The binder covers an exposed strand edge of the bacterial molybdopterin synthase catalytic subunit, along with a greasy patch beside it. All structures and binding outcomes here come from computation, and none is a measurement.

Target: MIEITDCPINFDTVFSRLNKENSGSIVIHYAIVRSTEAGKKTTSMKFELDGDAEGEMKELEKTLRSKWQVEDVLLIRRIGELSIGDIISVAAASSEHRESAFGLCQEAVNSFKKMKTFKKKEIFERPEK

Starting binder: SEWEAVEELIERAVEAFSDWLSEKKDKDWYERFFFDDDDDDDDEDSVVEVVAVDDDGDYYFKIVITPDGDGEYHVQVVAYRRS

Structure prediction before any mutation:
């Protein structure tokens, strides 16, 4: 399943939505907004859509499921303005064998970084002189 | 550093995986997962690793936290049955 949402992402919701009844392995990868530098403070991070993001996410899931033997897959990306500590994205997989869940999540995260349909902008609070 | 959100995620992950595993038994080992951040000299950002194996050797649990230059923490949570 893929999801693009403007609502906060919660771990408990992600974990409960992943079908893992017959799995011996679970891998979940989160990207989270952090404060980046001393003397320069990230106040928020903004993600906007540019193009057919949903279509690209659906094609990614299809490719990942065809390549990796998994029970379930959950790919979530948040859009809008995010605060420090907010979850940006999730790649989760459940499987019988851990290599499949690892491989799927690694490839999903790499694909998330390359997708041009999501535009990322950091917002800083600059100290005055 | 601002680890509050990451620590909350780790606590939720440990609790949820512990609940999942408790249908299989063994709630005691998750209490040892609480990571303790040890830094080396001069490293501002370090990979944090929490690793546990239950006493019966049935499950492996690992959390890896990696900061990046793009204003993100990447938190990977892994649990698997060894047998």
């Amino acid at each position: 399943m893929i999801e693009i949402t403007d609502c906060p992402i919660n771990f408990d919701t992600v974990f409960s939505r992943l079908n893992k009844e017959n799995s011996g392995s679970i891998v979940i990868h989160y990207a989270i907004v952090r404060s980046t530098e001393a003397g320069k403070k990230t106040t928020s991070m903004k993600f906007e859509l540019d193009g057919d993001a949903e279509g690209e996410m659906k094609e990614l899931e299809k490719t990942l499921r065809s390549k990796w033997q998994v029970e379930d897959v959950l790919l979530i990306r948040r859009i809008g303005e995010l605060s420090i500590g907010d979850i940006i994205s999730v790649a989760a997989a459940s499987s019988e064998h851990r290599e499949s869940a690892f491989g799927l999540c690694q490839e999903a995260v790499n694909s998330f970084k390359k997708m041009k349909t999501f535009k990322k902008k950091e917002i800083f609070e600059r100290p005055e002189k | 550093s601002e680890w509050e959100a990451v620590e909350e995620l780790i606590e939720r992950a440990v609790e949820a995986f512990s609940d999942w595993l408790s249908e299989k038994k063994d709630k005691d080992w998750y209490e040892r997962f609480f990571f303790d951040d040890d830094d080396d000299d001069d490293d501002e950002d370090s990979v944090v690793e929490v690793v546990a194996v239950d006493d019966d050797g049935d499950y492996y649990f690992k959390i890896v936290i990696t900061p990046d230059g793009d204003g993100e923490y990447h938190v990977q949570v892994v649990a698997y049955r060894r047998s």

The binder's third strand pairs backbone to backbone with the target from Gly24 to Arg34, while its first helix covers target Phe11, Phe15 and Tyr30. Each variant makes swaps in the reference, the best binder so far.

## Variant 1

What are Leu9 to Phe and Arg81 to Leu likely to do to binding?

Result: Likely nothing much, so the reference stays. Binder Leu9 touches target Tyr30, Ile32 and Ile87, whereas Phe finds no steady partner. Leu81 keeps the backbone bond to target Gly24. The contacts don't explain why the loss costs so little.

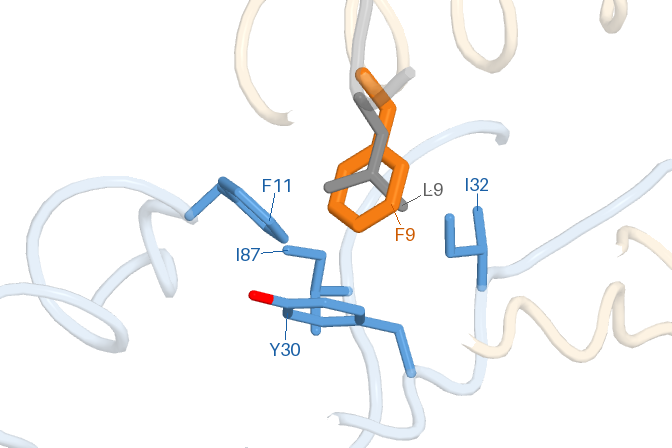
Leu9 to Phe near target Tyr30, Ile32 and Ile87, with the old side chain gray, the new orange and target residues blue. Each close-up shows one of several predicted models, with close polar atoms joined by dashes; the text counts only contacts that most of the models share.

## Variant 2

Any binding penalty from Gly71 to Gln and Val75 to Trp?

Result: Yes, a large predicted penalty. The original residues form backbone bonds with target Arg34 and Tyr30, respectively, but the variant cannot be placed reliably on the target. Either larger side chain may disrupt strand pairing.

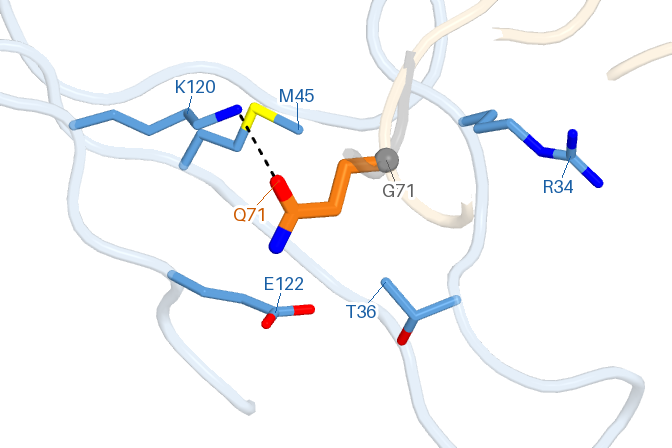
Gly71 to Gln near target Arg34, Lys120 and Glu122.

## Variant 3

Introduce Glu72 to Ile, Val78 to Thr and Arg81 to Leu. What happens to binding?

Result: Predicted binding stays about level, and the reference stands. Ile72 trades a salt bridge with target Lys120 for nonpolar contact with Ala31, while Thr78 loses target Val27. Gains and losses may cancel.

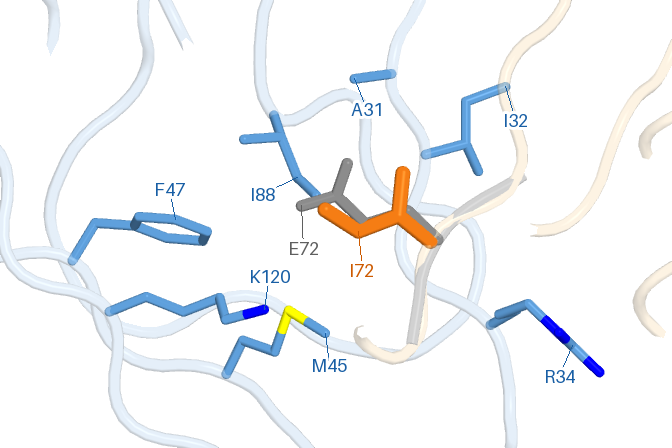
Glu72 to Ile near target Ala31, Ile88 and Lys120.

## Variant 4

What are Tyr73 to Glu, Val77 to Ile and Ala79 to Ser likely to do to binding?

Result: Likely diminish it. The binder sits differently, and these positions lose their backbone bonds to target Ile32, Ile28 and Ile26. No single swap can be blamed.

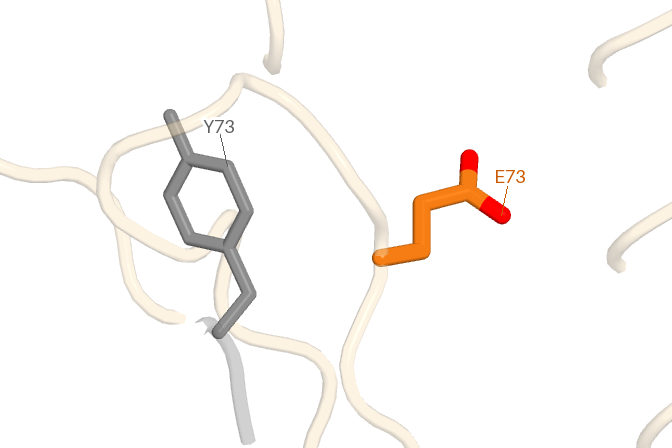
Tyr73 to Glu, with the old binder overlaid on the new pose and no target residue near enough to draw.

## Variant 5

Any binding penalty from Ala16 to Lys, Val77 to Ile and Ser83 to Gln?

Result: None; it's a predicted bonus, and this becomes the reference. Lys16 keeps target Phe11 and Phe15 and adds Asp12, plausibly suiting both the rings and the acid with its long, positively tipped chain. The larger Ile77 reaches target Phe11 and Tyr30, while Gln83 only grazes target Glu96. The swaps share the credit.

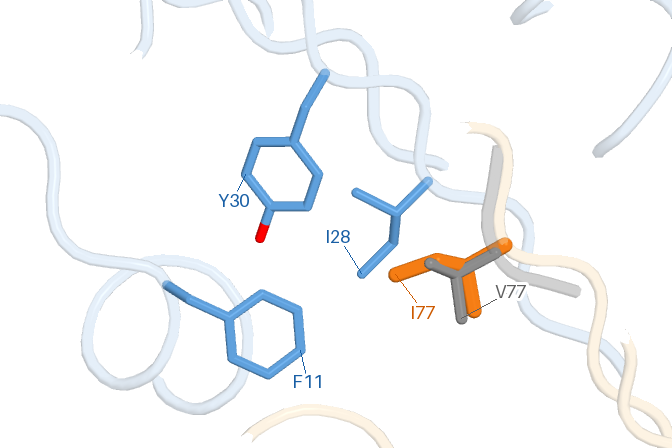
Val77 to Ile near target Phe11, Ile28 and Tyr30.

## Variant 6

Introduce Ala13 to Gln, Gln76 to Thr and Ile77 to Val. What happens to binding?

Result: Predicted binding decreases. Gln13 loses target Phe11, and Val77 lets go of both Phe11 and Tyr30. Binder position 76 is peripheral either way, so thinner cover over the aromatic patch is the likelier cause.

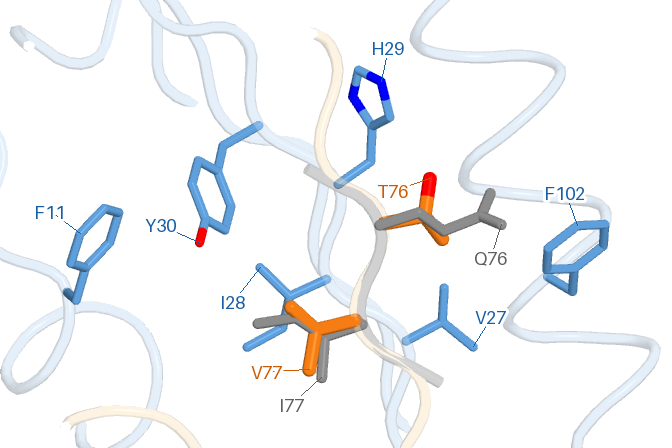
Ile77 to Val and Gln76 to Thr near target Phe11, Tyr30 and Phe102.

## Variant 7

What are Arg12 to Glu, Ala13 to Leu and Tyr73 to Arg likely to do to binding?

Result: Likely diminish it greatly. Binder positions 12 and 13 both lose target Phe11, and the salt bridge to target Asp12 disappears. Binder Arg73 keeps its backbone bond but brings positive charge beside target Arg34. Mismatched charges probably contribute.

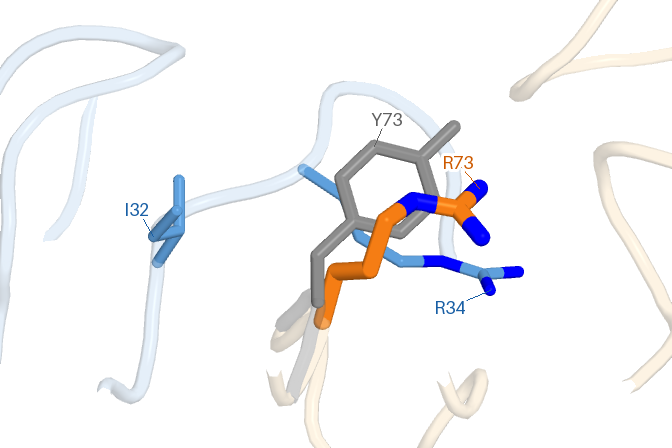
Tyr73 to Arg near target Ile32 and Arg34.

## Variant 8

Any binding penalty from Lys16 to Ala and Ala79 to Val?

Result: Yes, a predicted penalty. Ala16 no longer holds target Phe11, Asp12 or Phe15. Val79 retains its backbone bond to target Ile26, but binder Phe17 loses target Ile28. Both lost reach and crowding could matter.

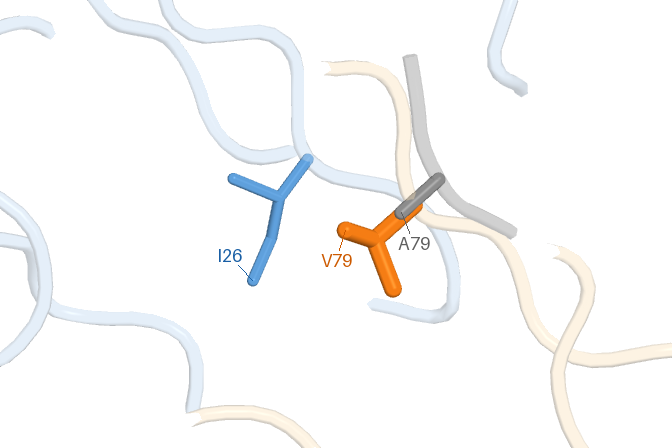
Ala79 to Val beside target Ile26.

## Variant 9

Introduce Glu2 to Ser and Glu72 to Ile. What happens to binding?

Result: Predicted binding increases, making this the reference. Ser2 keeps a hydrogen bond to the backbone of target Ser35 and touches Arg34 instead of Ile84. Ile72 gives up the bridge to target Lys120 and nestles against Ala31 and Ile88, which plausibly suit a nonpolar side chain. It brought no net gain in variant 3, so its own share is uncertain.

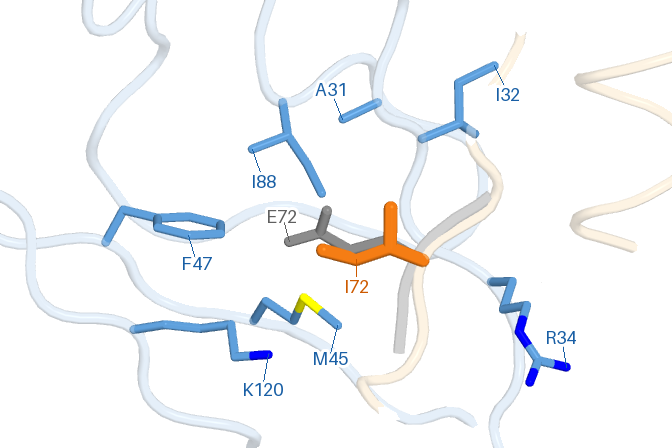
Glu72 to Ile among target Ala31, Arg34, Ile88 and Lys120.

## Variant 10

What are Leu9 to Phe, Glu31 to Arg and Val78 to Thr likely to do to binding?

Result: Likely diminish it. Phe9 adds target Ile32 and Ile87, but neighbouring binder Ala5 and Arg12 lose target Gly85 and Phe11. Polar Thr78 only brushes target Val27 and Phe102, where Val rested firmly. Binder position 31 has no lasting contact either way.

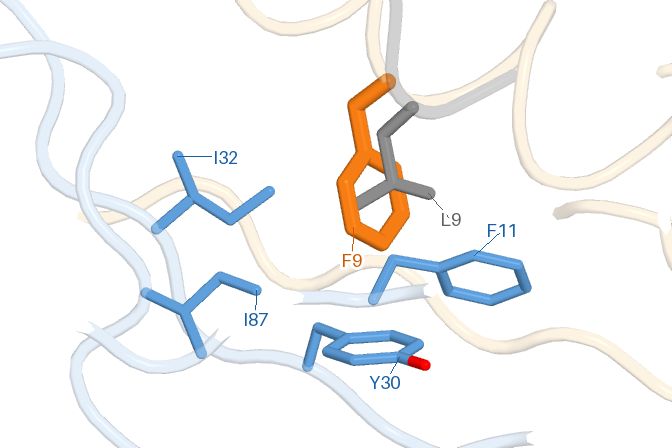
Leu9 to Phe near target Phe11, Tyr30, Ile32 and Ile87.

## Variant 11

Any binding penalty from Leu9 to Phe and Arg81 to Leu on the current reference?

Result: Yes, a large predicted penalty. Phe9 loses target Phe11 and Tyr30, and Leu81 cannot make the hydrogen bond that Arg now offers the backbone of target Ser23. The same pair was neutral in variant 1, so its cost appears to depend on the surrounding design.

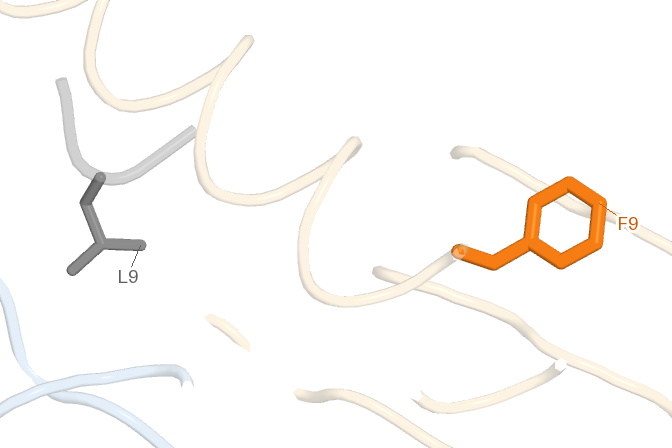
Leu9 to Phe, with the old binder overlaid on the new pose and no target residue near enough to draw.

## Variant 12

Introduce Gln76 to Leu and Arg81 to Leu. What happens to binding?

Result: Predicted binding decreases. Leu76, like Gln, only skims the target around His29 and Phe102. Leu81 still pairs with target Gly24 but forfeits the bond to Ser23, which may explain the drop.

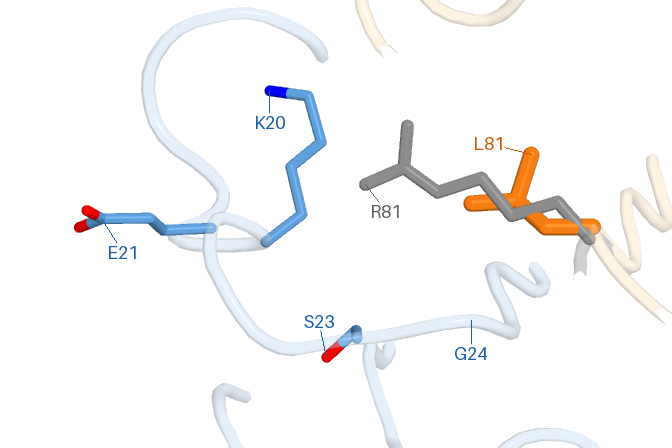
Arg81 to Leu near target Ser23 and Gly24.

## Variant 13

What are Leu9 to Met and Ala79 to Lys likely to do to binding?

Result: Likely diminish it sharply. Met9 extends to target Ile32 and Ile87, and Lys79 stays paired with target Ile26. However, binder Lys16 and Phe17 lose target Phe11, and Phe17 also loses Ile28. A long, charged side chain at 79 may unsettle the helix.

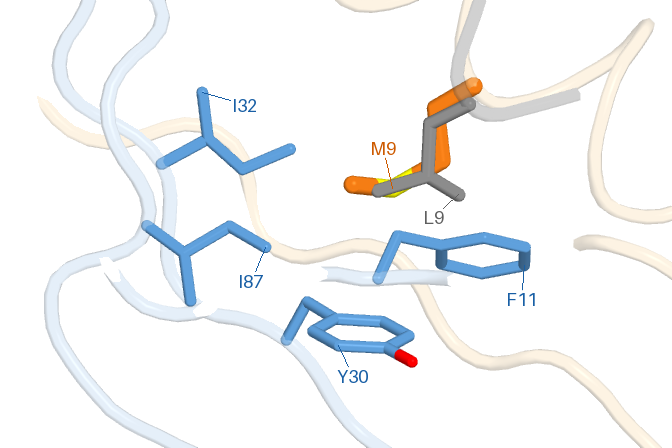
Leu9 to Met near target Phe11, Tyr30, Ile32 and Ile87.

## Variant 14

Any binding penalty from Leu9 to Phe, Val78 to Met and Ala79 to Lys?

Result: Yes, a heavy predicted penalty. Phe9 gains target Ile32 and Ile87, and Met78 keeps Val27 and Phe102, yet binder Phe17 comes away from target Phe11 and Ile26. The echo of variant 13 casts suspicion on Lys79, though position 9 changes in both.

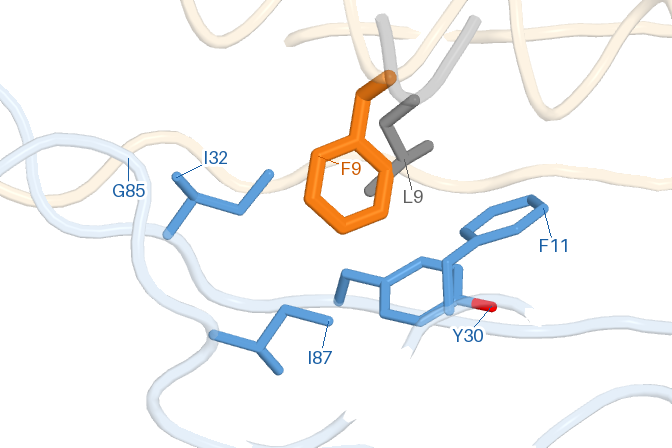
Leu9 to Phe near target Phe11, Tyr30, Gly85 and Ile87.

## Variant 15

Introduce Tyr80 to Leu, Arg81 to Glu and Gln83 to Trp. What happens to binding?

Result: Predicted binding decreases. Leu80 preserves contact with target Ser25 and Arg98. Glu81 and Trp83, however, lose hydrogen bonds to the backbone of target Ser23 and Asn22, suggesting that this loop favors well-placed donors.

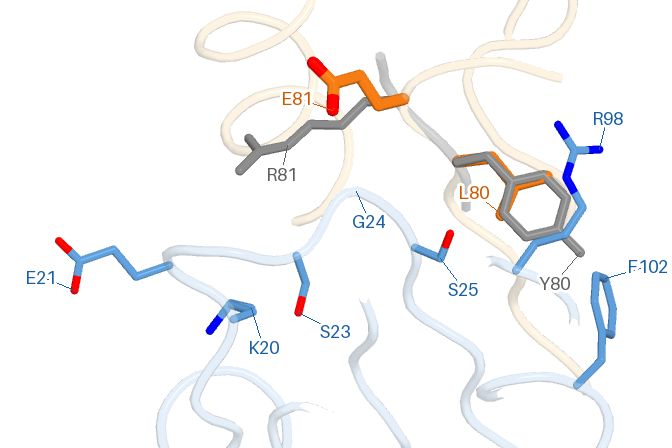
Tyr80 to Leu and Arg81 to Glu near target Ser23, Ser25 and Arg98.

## Variant 16

What are Pro67 to Ala and Asp70 to Asn likely to do to binding?

Result: Likely little, and the reference is retained. Ala67 still touches target Arg34. Asn70 keeps the bond to target Lys120, which uses the binder's backbone and so probably needs no particular side chain.

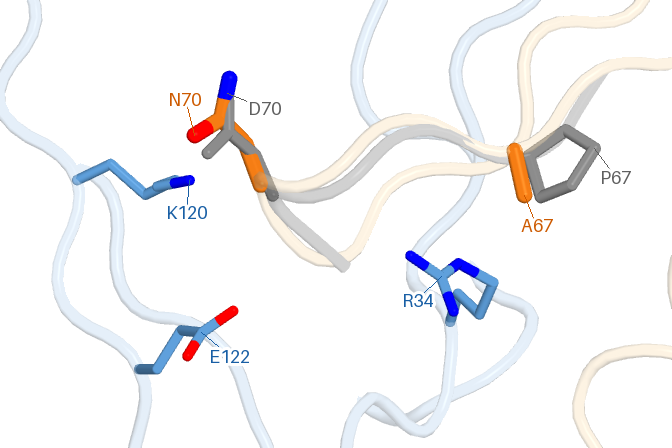
Asp70 to Asn and Pro67 to Ala near target Arg34 and Lys120.

## What the target wants

The best design is variant 9, predicted to bind far better than the start. It carries Glu2 to Ser, Ala16 to Lys, Glu72 to Ile, Val77 to Ile and Ser83 to Gln.

Final binder: SSWEAVEELIERAVEKFSDWLSEKKDKDWYERFFFDDDDDDDDEDSVVEVVAVDDDGDYYFKIVITPDGDGIYHVQIVAYRRQ

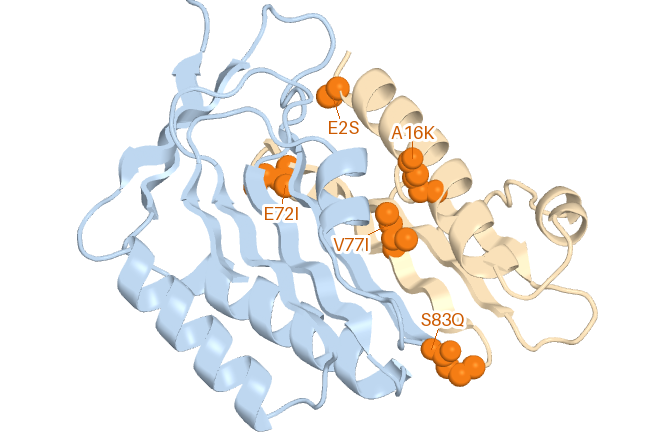
The final complex, with the target pale blue, the binder pale orange and side chains changed from the start as orange spheres.

The predictions favor unbroken strand pairing through binder positions 71, 73, 75, 77, 79 and 81, with Gly71, Tyr73, Val75 and a small Ala79 retained. Nonpolar side chains suit this strand: Ile72 against target Ala31 and Ile88, Ile77 against Tyr30, and Val78 against Val27 and Phe102.

On the binder's helix, they favor Leu9, a small Ala13 and aromatic Phe17 around target Phe11, with positive Arg12 and Lys16 beside target Asp12. Toward the binder's ends, they favor hydrogen bond donors: Ser2 for the backbone of target Ser35, and Arg81 and Gln83 for that of Ser23 and Asn22.

Since the swaps come in groups, the warnings are inferences. The predictions discourage extra bulk at binder positions 9, 13, 71, 75 and 79, acids at 12 and 81, and either charge at 73. New contacts at one position appear to be worth little when the helix loses its hold on the aromatic patch.